Student: The target is a DinB superfamily protein from Chitinophaga, possibly just one domain of it. Its site combines helices with several loops, and the binder is an 87-residue minibinder.

Target sequence: MRQALLQEVNATGDTLQQLLTSFSDEQLNTIPFEGSWTAAQVADHICKAGDCSLLYGPVQATEREPGEKVPAVKSLFLNFDIKMTSPEQIRPDEGYHPREAVLKNTTAIWHKLTNAAGTLDLTEECTSFEVPGFGPFTRFEWISFITIHTQRHIHQLQRIYDTVTTAKA

Starting binder: SNKFLEMFSKMSEKELEEVIEKLEKLIDENKMTKEDESKLVFLMVHLENNGKKKLLKKVTKLFIKFDKKKYLSFYYFWHEMLHDPSN

Structure prediction before any mutation:
């Protein structure tokens, strides 16, 4: 359980870092089409969504299988036909995001996530927040959720990359 | 697999209206379970993703009637987490 999760977290982090590194500073901050986030804004969102504070908050024991909700999370987030748009109040910062800061912040968040996955009791439920529609997650499920959500946004980032590199040609 | 999204994808608009009526009754009778809350959330996701604007407005009012704080948590969380305006 822990080793498979760590392998997935590390693989996702490596893919994210490699993809973000492939953008130039200008490309990271280019709006690929009307209504879209920039790649830097997607990365900022990934960092905010990857906040590990819930993993260190209040917990409770559970007898349910620690990963039982993961398949439902996968079916939702990895179905790329299911999408929404954010209202203005929750959009990421509109400002310029320097490439060095983007890479540093994502590296830092992923290092924290990897450490949590390697050290915490993954079987306990976090009680400070519930994903609407899913109920409480175990630490295993929270780490899986962050990882799967990031995999979804990697797909988005790849499409942004294709758009901003093609538009320059 | 998400059983509610799969279930709703197979329903007609009339069948979706019947689900809404059943949820409204449960809300009015204060009998909503955790499973019913999950159904309500994924009904909202389904309706929005399939452009069912009239039904979405109706279910939005129903969700707010049930629990405004939970509706706001759903709205901001899911709209942020599933953000992708691309085709």
């Amino acid at each position: 359980m822990r080793q498979a999760l760590l392998q997935e977290v590390n693989a996702t982090g490596d893919t994210l870092q490699q993809l973000l590194t492939s953008f130039s500073d200008e490309q990271l901050n280019t709006i690929p089409f009307e209504g879209s986030w920039t790649a830097a804004q997607v990365a900022d969102h990934i960092c905010k969504a990857g906040d590990c504070s819930l993993l260190y908050g209040p917990v409770q024991a559970t007898e349910r299988e620690p990963g039982e909700k993961v398949p439902a999370v996968k079916s939702l987030f990895l179905n790329f036909d299911i999408k929404m748009t954010s209202p203005e109040q929750i959009r990421p910062d509109e400002g310029y995001h320097p490439r060095e800061a983007v890479l540093k912040n994502t590296t830092a968040i992923w290092h924290k996530l990897t450490n949590a996955a390697g050290t915490l009791d993954l079987t306990e439920e976090c009680t400070s927040f519930e994903v609407p529609g899913f109920g409480p997650f175990t630490r295993f499920e929270w780490i899986s959720f962050i990882t799967i959500h990031t995999q979804r946004h990697i797909h988005q980032l790849q499409r942004i990359y294709d758009t901003v590199t093609t538009a320059k040609a | 697999s998400n059983k509610f999204l799969e279930m709703f994808s197979k329903m007609s608009e009339k069948e979706l209206e019947e689900v809404i009526e059943k949820l409204e009754k449960l809300i009015d009778e204060n009998k909503m379970t955790k499973e019913d809350e999950s159904k309500l959330v994924f009904l909202m996701v389904h309706l929005e993703n399939n452009g069912k604007k009239k039904l979405l407005k109706k279910v939005t009012k129903l969700f707010i009637k049930f629990d405004k704080k939970k509706y706001l948590s759903f709205y901001y969380f899911w709209h942020e987490m599933l953000h992708d305006p691309s085709n």

How do they meet?

Tutor: Every structure and change in binding here is a computed prediction, not an observation. The binder's helix 5 lays F74, F77, W78, M81 and L82 against a largely hydrophobic surface that includes target F77, M84, P132 and F145. Helix 3 meets the target loop around G133, and the tail reaches target K83 and R159. Each candidate is compared with the parent sequence, the best design so far.

Student: What does L82F do?

Tutor: It is predicted to be damaging. In helix 5, L82 packs against target F77, M84 and R152 and shares a backbone hydrogen bond with M84. Phenylalanine also reaches target L76 and I82 but loses that bond, so its bulk may displace the backbone.

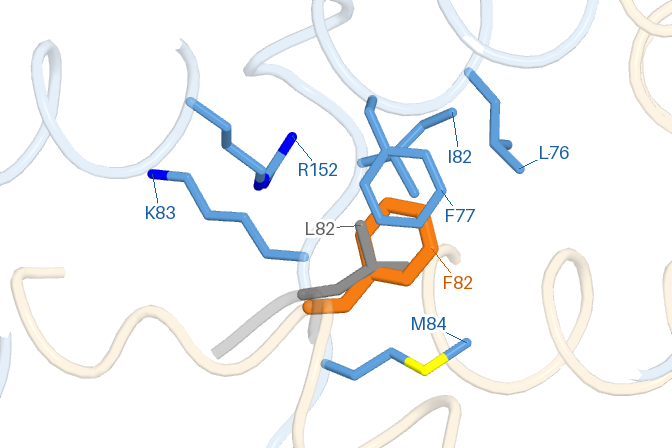
L82F near target F77, M84 and R152, with the old side chain gray, the new one orange and target residues blue. These views use one predicted model apiece and draw its polar contacts as dashes; only those that persist from model to model count as bonds in the text.

Student: What about D67L, E80M and S86D together?

Tutor: They are predicted to be strongly advantageous, and this becomes the parent sequence. In helix 4, L67 finds target P132, where aspartate had no steady partner. M80 gives up a hydrogen bond to target H45 but packs against H45 and W37. In the tail, D86 forms salt bridges with target K83 and R159. Each suits its surroundings, but the binder also shifts, and none can be credited alone.

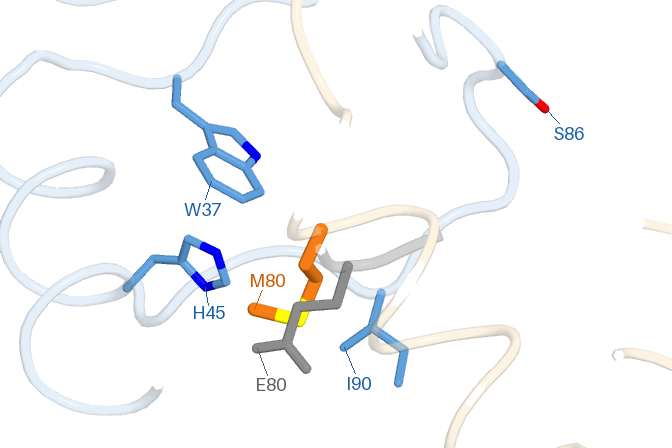
E80M beside target W37, H45 and I90.

Student: And M44L, M81Q and L82V?

Tutor: That candidate is predicted to be severely damaging. The binder moves, with L44 in helix 3 adding target A72 to its L76 contact. Q81 hydrogen-bonds to target H149 but leaves F77 and F145, while V82 loses the backbone bond to target M84. Those losses probably outweigh the gains.

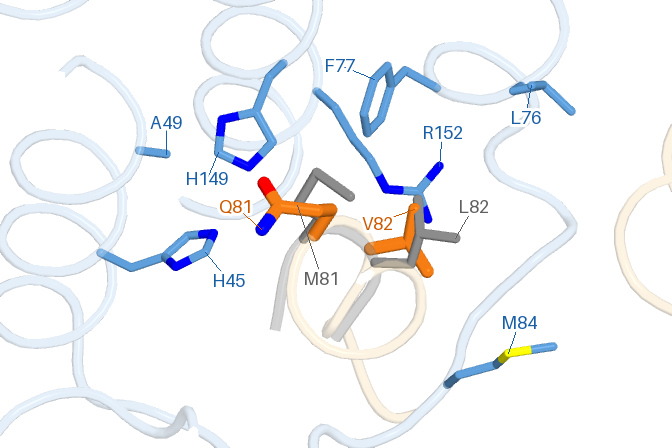
M81Q and L82V among target F77, M84, H149 and R152.

Student: How does F74M fare alone?

Tutor: It is predicted to be very damaging. Both side chains touch target F129, V131 and P132, although binder W78 loses target M84. A flat, rigid ring may fit this loop better than flexible methionine.

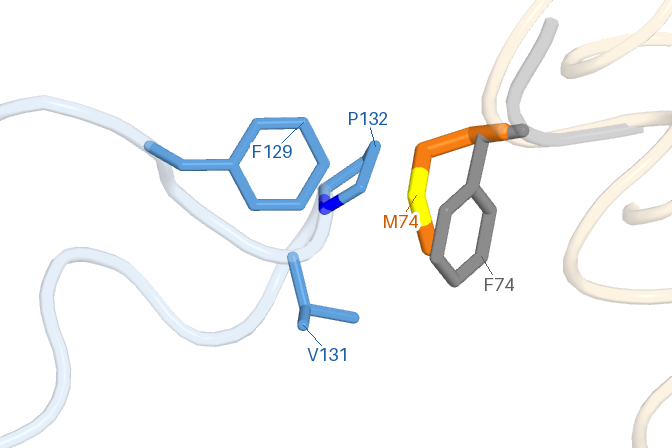
F74M against target F129, V131 and P132.

Student: What happens with V41A?

Tutor: A strongly damaging effect is predicted. Alanine still meets target G133 and F134, but further along helix 3, F42 and V45 trade target A72 and L76 for K69 and P71. Valine's extra bulk may keep the helix seated.

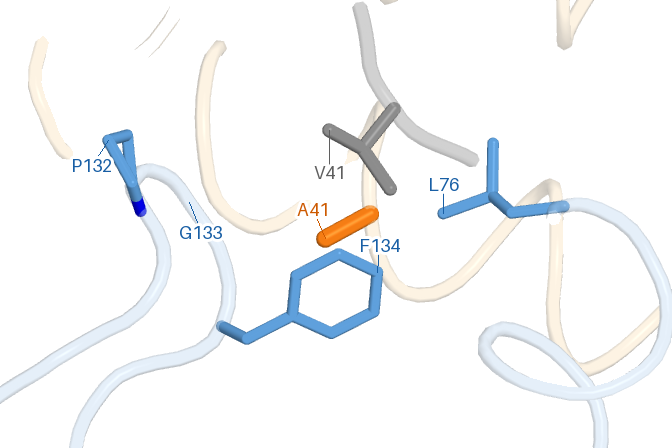
V41A near target G133 and F134.

Student: What of E48K, F63Q and L82D?

Tutor: Together they are predicted to be severely damaging. K48 loses a hydrogen bond to target N79, and Q63, like the phenylalanine before it, only grazes the target. In a shifted pose, D82 forms a salt bridge with target R152 but abandons F77 and the M84 backbone. Charge pairing seems a poor substitute for leucine's packing.

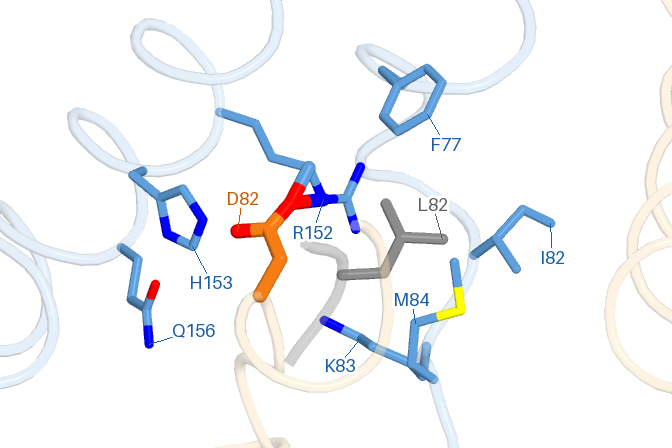
L82D near target F77, M84, R152 and H153.

Student: And E48Q, Y75F and F77S?

Tutor: This set is predicted to be very damaging. Q48 keeps the bond to target N79, F75 meets target P87, and binder position 77 has no steady contact before or after. That explains little, though elsewhere binder L82 and D84 both lose their backbone bonds to target M84.

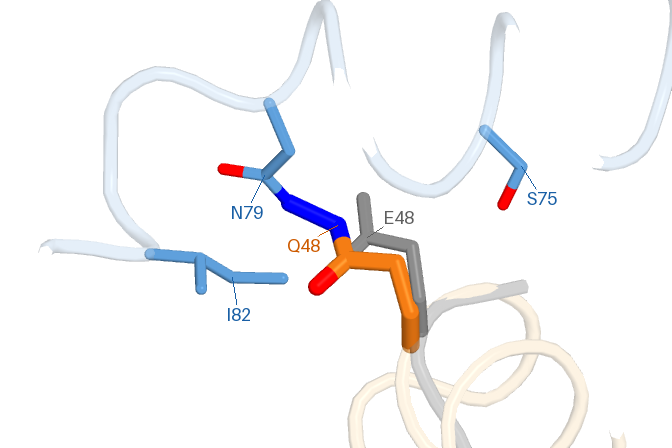
E48Q beside target S75, N79 and I82.

Student: What does F74I do?

Tutor: Isoleucine is predicted to be severely damaging. The parent's ring rests on target F129, V131 and P132, but the mutant cannot be placed reliably, so its contacts are unknown. Alongside F74M, this suggests that hydrophobicity alone is not enough here.

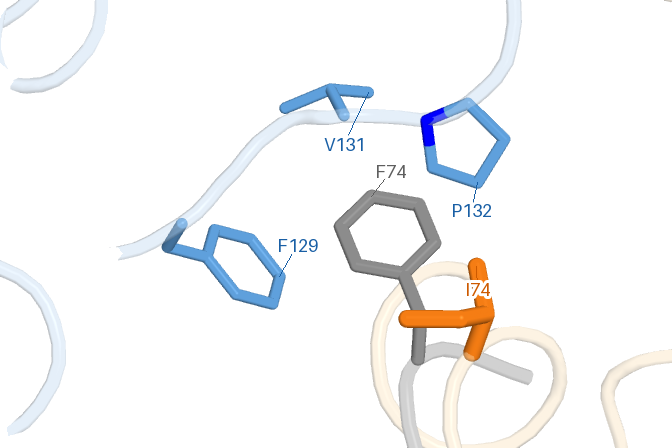
F74I with target F129, V131 and P132.

Student: How about F42N, F63D and Y76Q?

Tutor: These are predicted to be strongly damaging. In the parent, F42 lies against target A72, F63 brushes target P132, and Y76 has no regular partner. No dependable complex emerges afterward. Making three aromatic positions polar might disturb the binder's own fold.

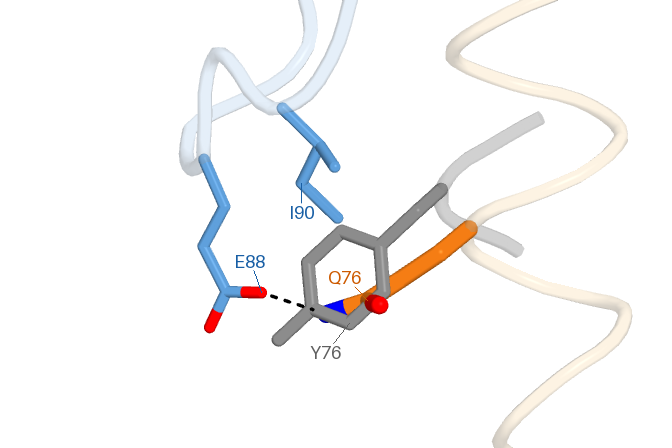
Y76Q with target E88 and I90.

Student: And S38H, F63M and M81H?

Tutor: The combination is predicted to be very damaging. Position 38 still only skims target G133, and M63 gains target F134. As the binder shifts, H81 leaves target F77, F145 and H149 for W37, H45 and I90. Methionine probably suits the aromatic pocket better than polar histidine.

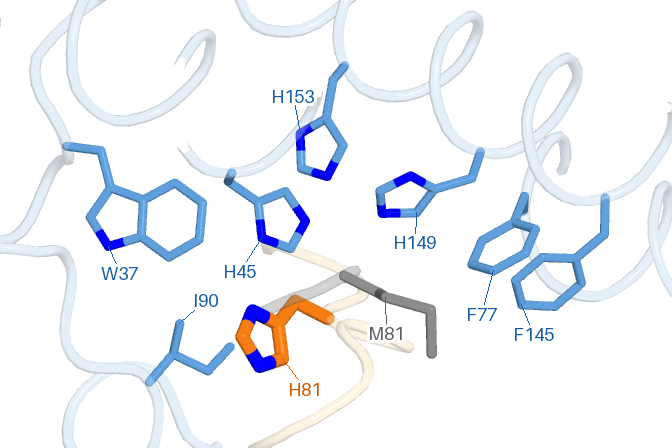
M81H among target W37, H45, F77, F145 and H149.

Student: What comes of S38M, H83V and N87L?

Tutor: They are predicted to be severely damaging. M38 gains target F134, but the tail gives ground: V83 keeps target W37 without the backbone bond to Q156, and L87 leaves target F33. The pose changes too, so the cause is hard to assign.

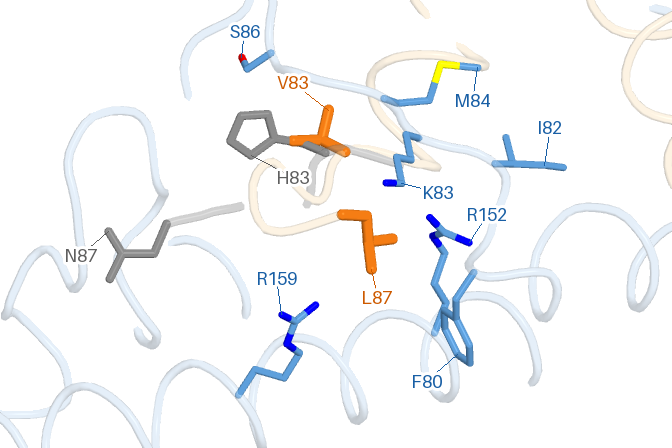
H83V and N87L near target K83, S86 and R159.

Student: What about E48D by itself?

Tutor: It is predicted to be strongly damaging. From helix 3, glutamate packs against target S75 and N79 and hydrogen-bonds to N79. The shorter aspartate merely grazes target P71 and S75, perhaps leaving a charge at the interface without a partner.

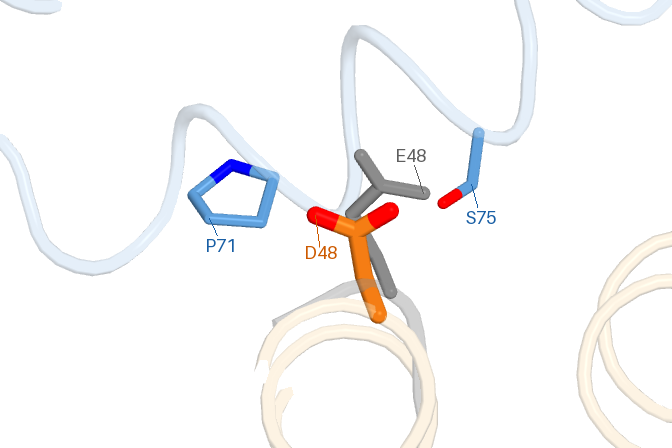
E48D near target P71 and S75, with the old binder laid onto the new pose.

Student: And V41H, N49S and M81N?

Tutor: A very damaging result is predicted. The mutations alter V41's contact point with target G133 and F134, the side chain bonded to target S75, and the methionine against target F77 and F145. The new arrangement is too uncertain to show which matters.

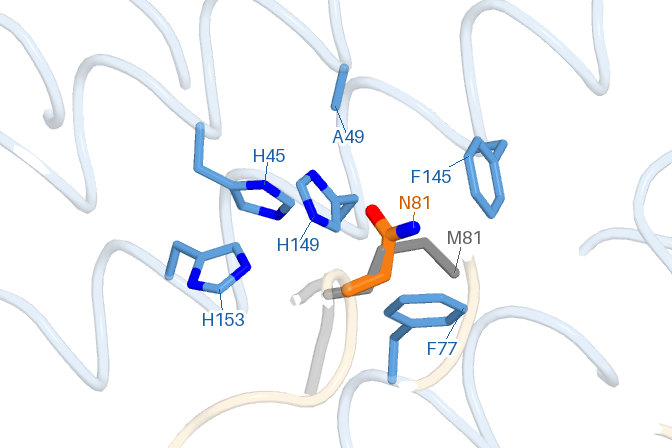
M81N with target F77, F145 and H149.

Student: How does D84Y fare?

Tutor: It is predicted to be tolerated, with essentially no change, so the parent sequence stays. In the tail, aspartate has a salt bridge to target R159 and a backbone bond to M84. Tyrosine instead hydrogen-bonds to target H155 and R159 and adds packing against F80, apparently an even trade.

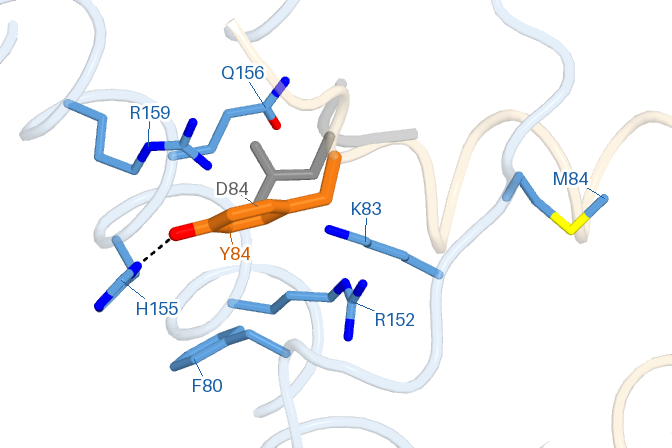
D84Y among target F80, K83, H155 and R159.

Student: What do K34H, F42T and I64Y do?

Tutor: They are predicted to be damaging. H34 loses the salt bridge to target E130, and T42 loses target A72. Y64 touches target M84 just as isoleucine does, seemingly offering little in return.

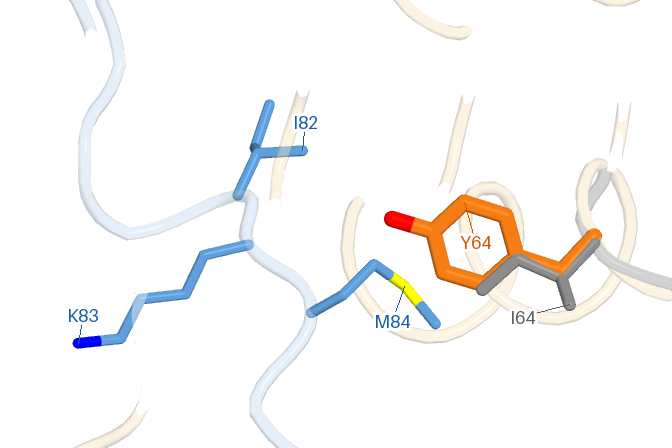
I64Y beside target I82, K83 and M84.

Student: And E48N, F74Y and Y76F?

Tutor: This candidate is predicted to be severely damaging. N48 hydrogen-bonds to target S75 and N79, and F76 gains target I90, but Y74 loses target V131. The added hydroxyl may fit poorly, though its effect is not isolated.

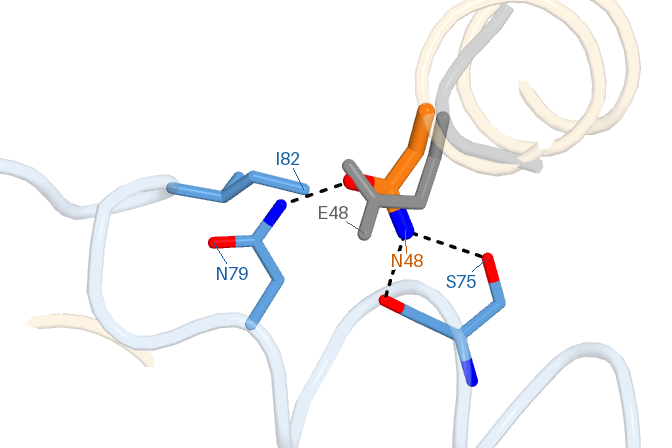
E48N beside target S75, N79 and I82.

Student: What happens with E48A?

Tutor: Alanine is predicted to be advantageous, and it joins the parent sequence. It gives up the bond to target N79 and only brushes S75, N79 and I82, while binder K53 gains a salt bridge with target D81. A small nonpolar residue may avoid the cost of stripping water from a polar group. That would fit the poor showing of aspartate, lysine, glutamine and asparagine, although only aspartate appears alone.

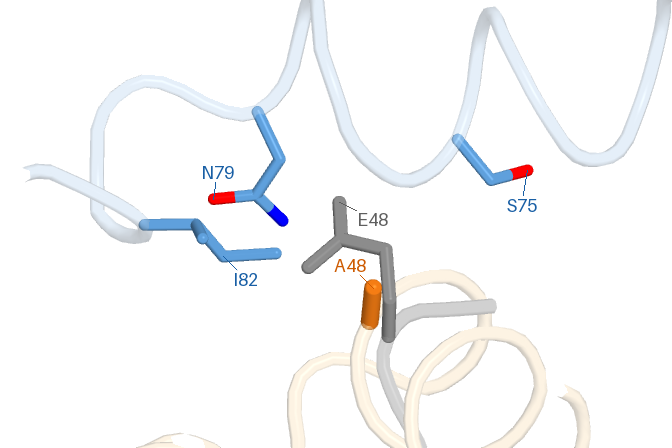
E48A beside target S75, N79 and I82.

Student: How about K34N, I64R and H83V?

Tutor: They are predicted to be strongly damaging. N34 loses a faint contact with target E130, and R64 brings a charge beside hydrophobic target M84. V83 loosens its contact with target W37 and loses the backbone bond to Q156. Any of these could contribute.

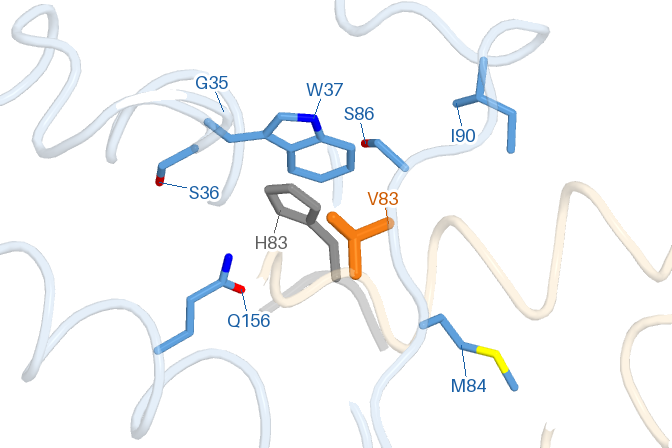
H83V near target W37, M84 and Q156.

Student: Which design is best overall?

Tutor: The one carrying E48A, D67L, E80M and S86D. Together these are predicted to be strongly advantageous over the start, with a confidently modelled interface.

Final binder: SNKFLEMFSKMSEKELEEVIEKLEKLIDENKMTKEDESKLVFLMVHLANNGKKKLLKKVTKLFIKFLKKKYLSFYYFWHMMLHDPDN

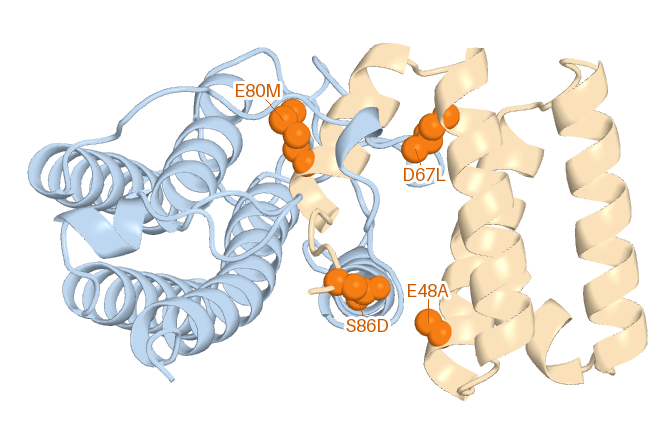
The final complex, with the target pale blue, the binder pale orange and side chains that differ from the start as orange spheres.

Student: So what does this target want from a binder?

Tutor: The predictions favor closely fitted hydrophobic side chains: phenylalanine at 74 against target F129, V131 and P132, valine at 41 against target G133 and F134, and leucine at 82, with its backbone bonded to target M84. At 48 they favor small, uncharged alanine.

On the less direct evidence of combined mutations, they favor methionine at 81 beside target F77 and F145, leucine at 67 on target P132, methionine at 80 and histidine at 83 on target W37, and aspartate at 86 near target K83. Position 84 accepts aspartate or tyrosine.

They disfavor reshaping 74 or 82, shrinking 41, placing aspartate at 48 and, probably, making 81 polar. Contacts with target M84 also look worth preserving, since many damaging candidates lose its packing with binder W78 or its backbone bond with binder L82.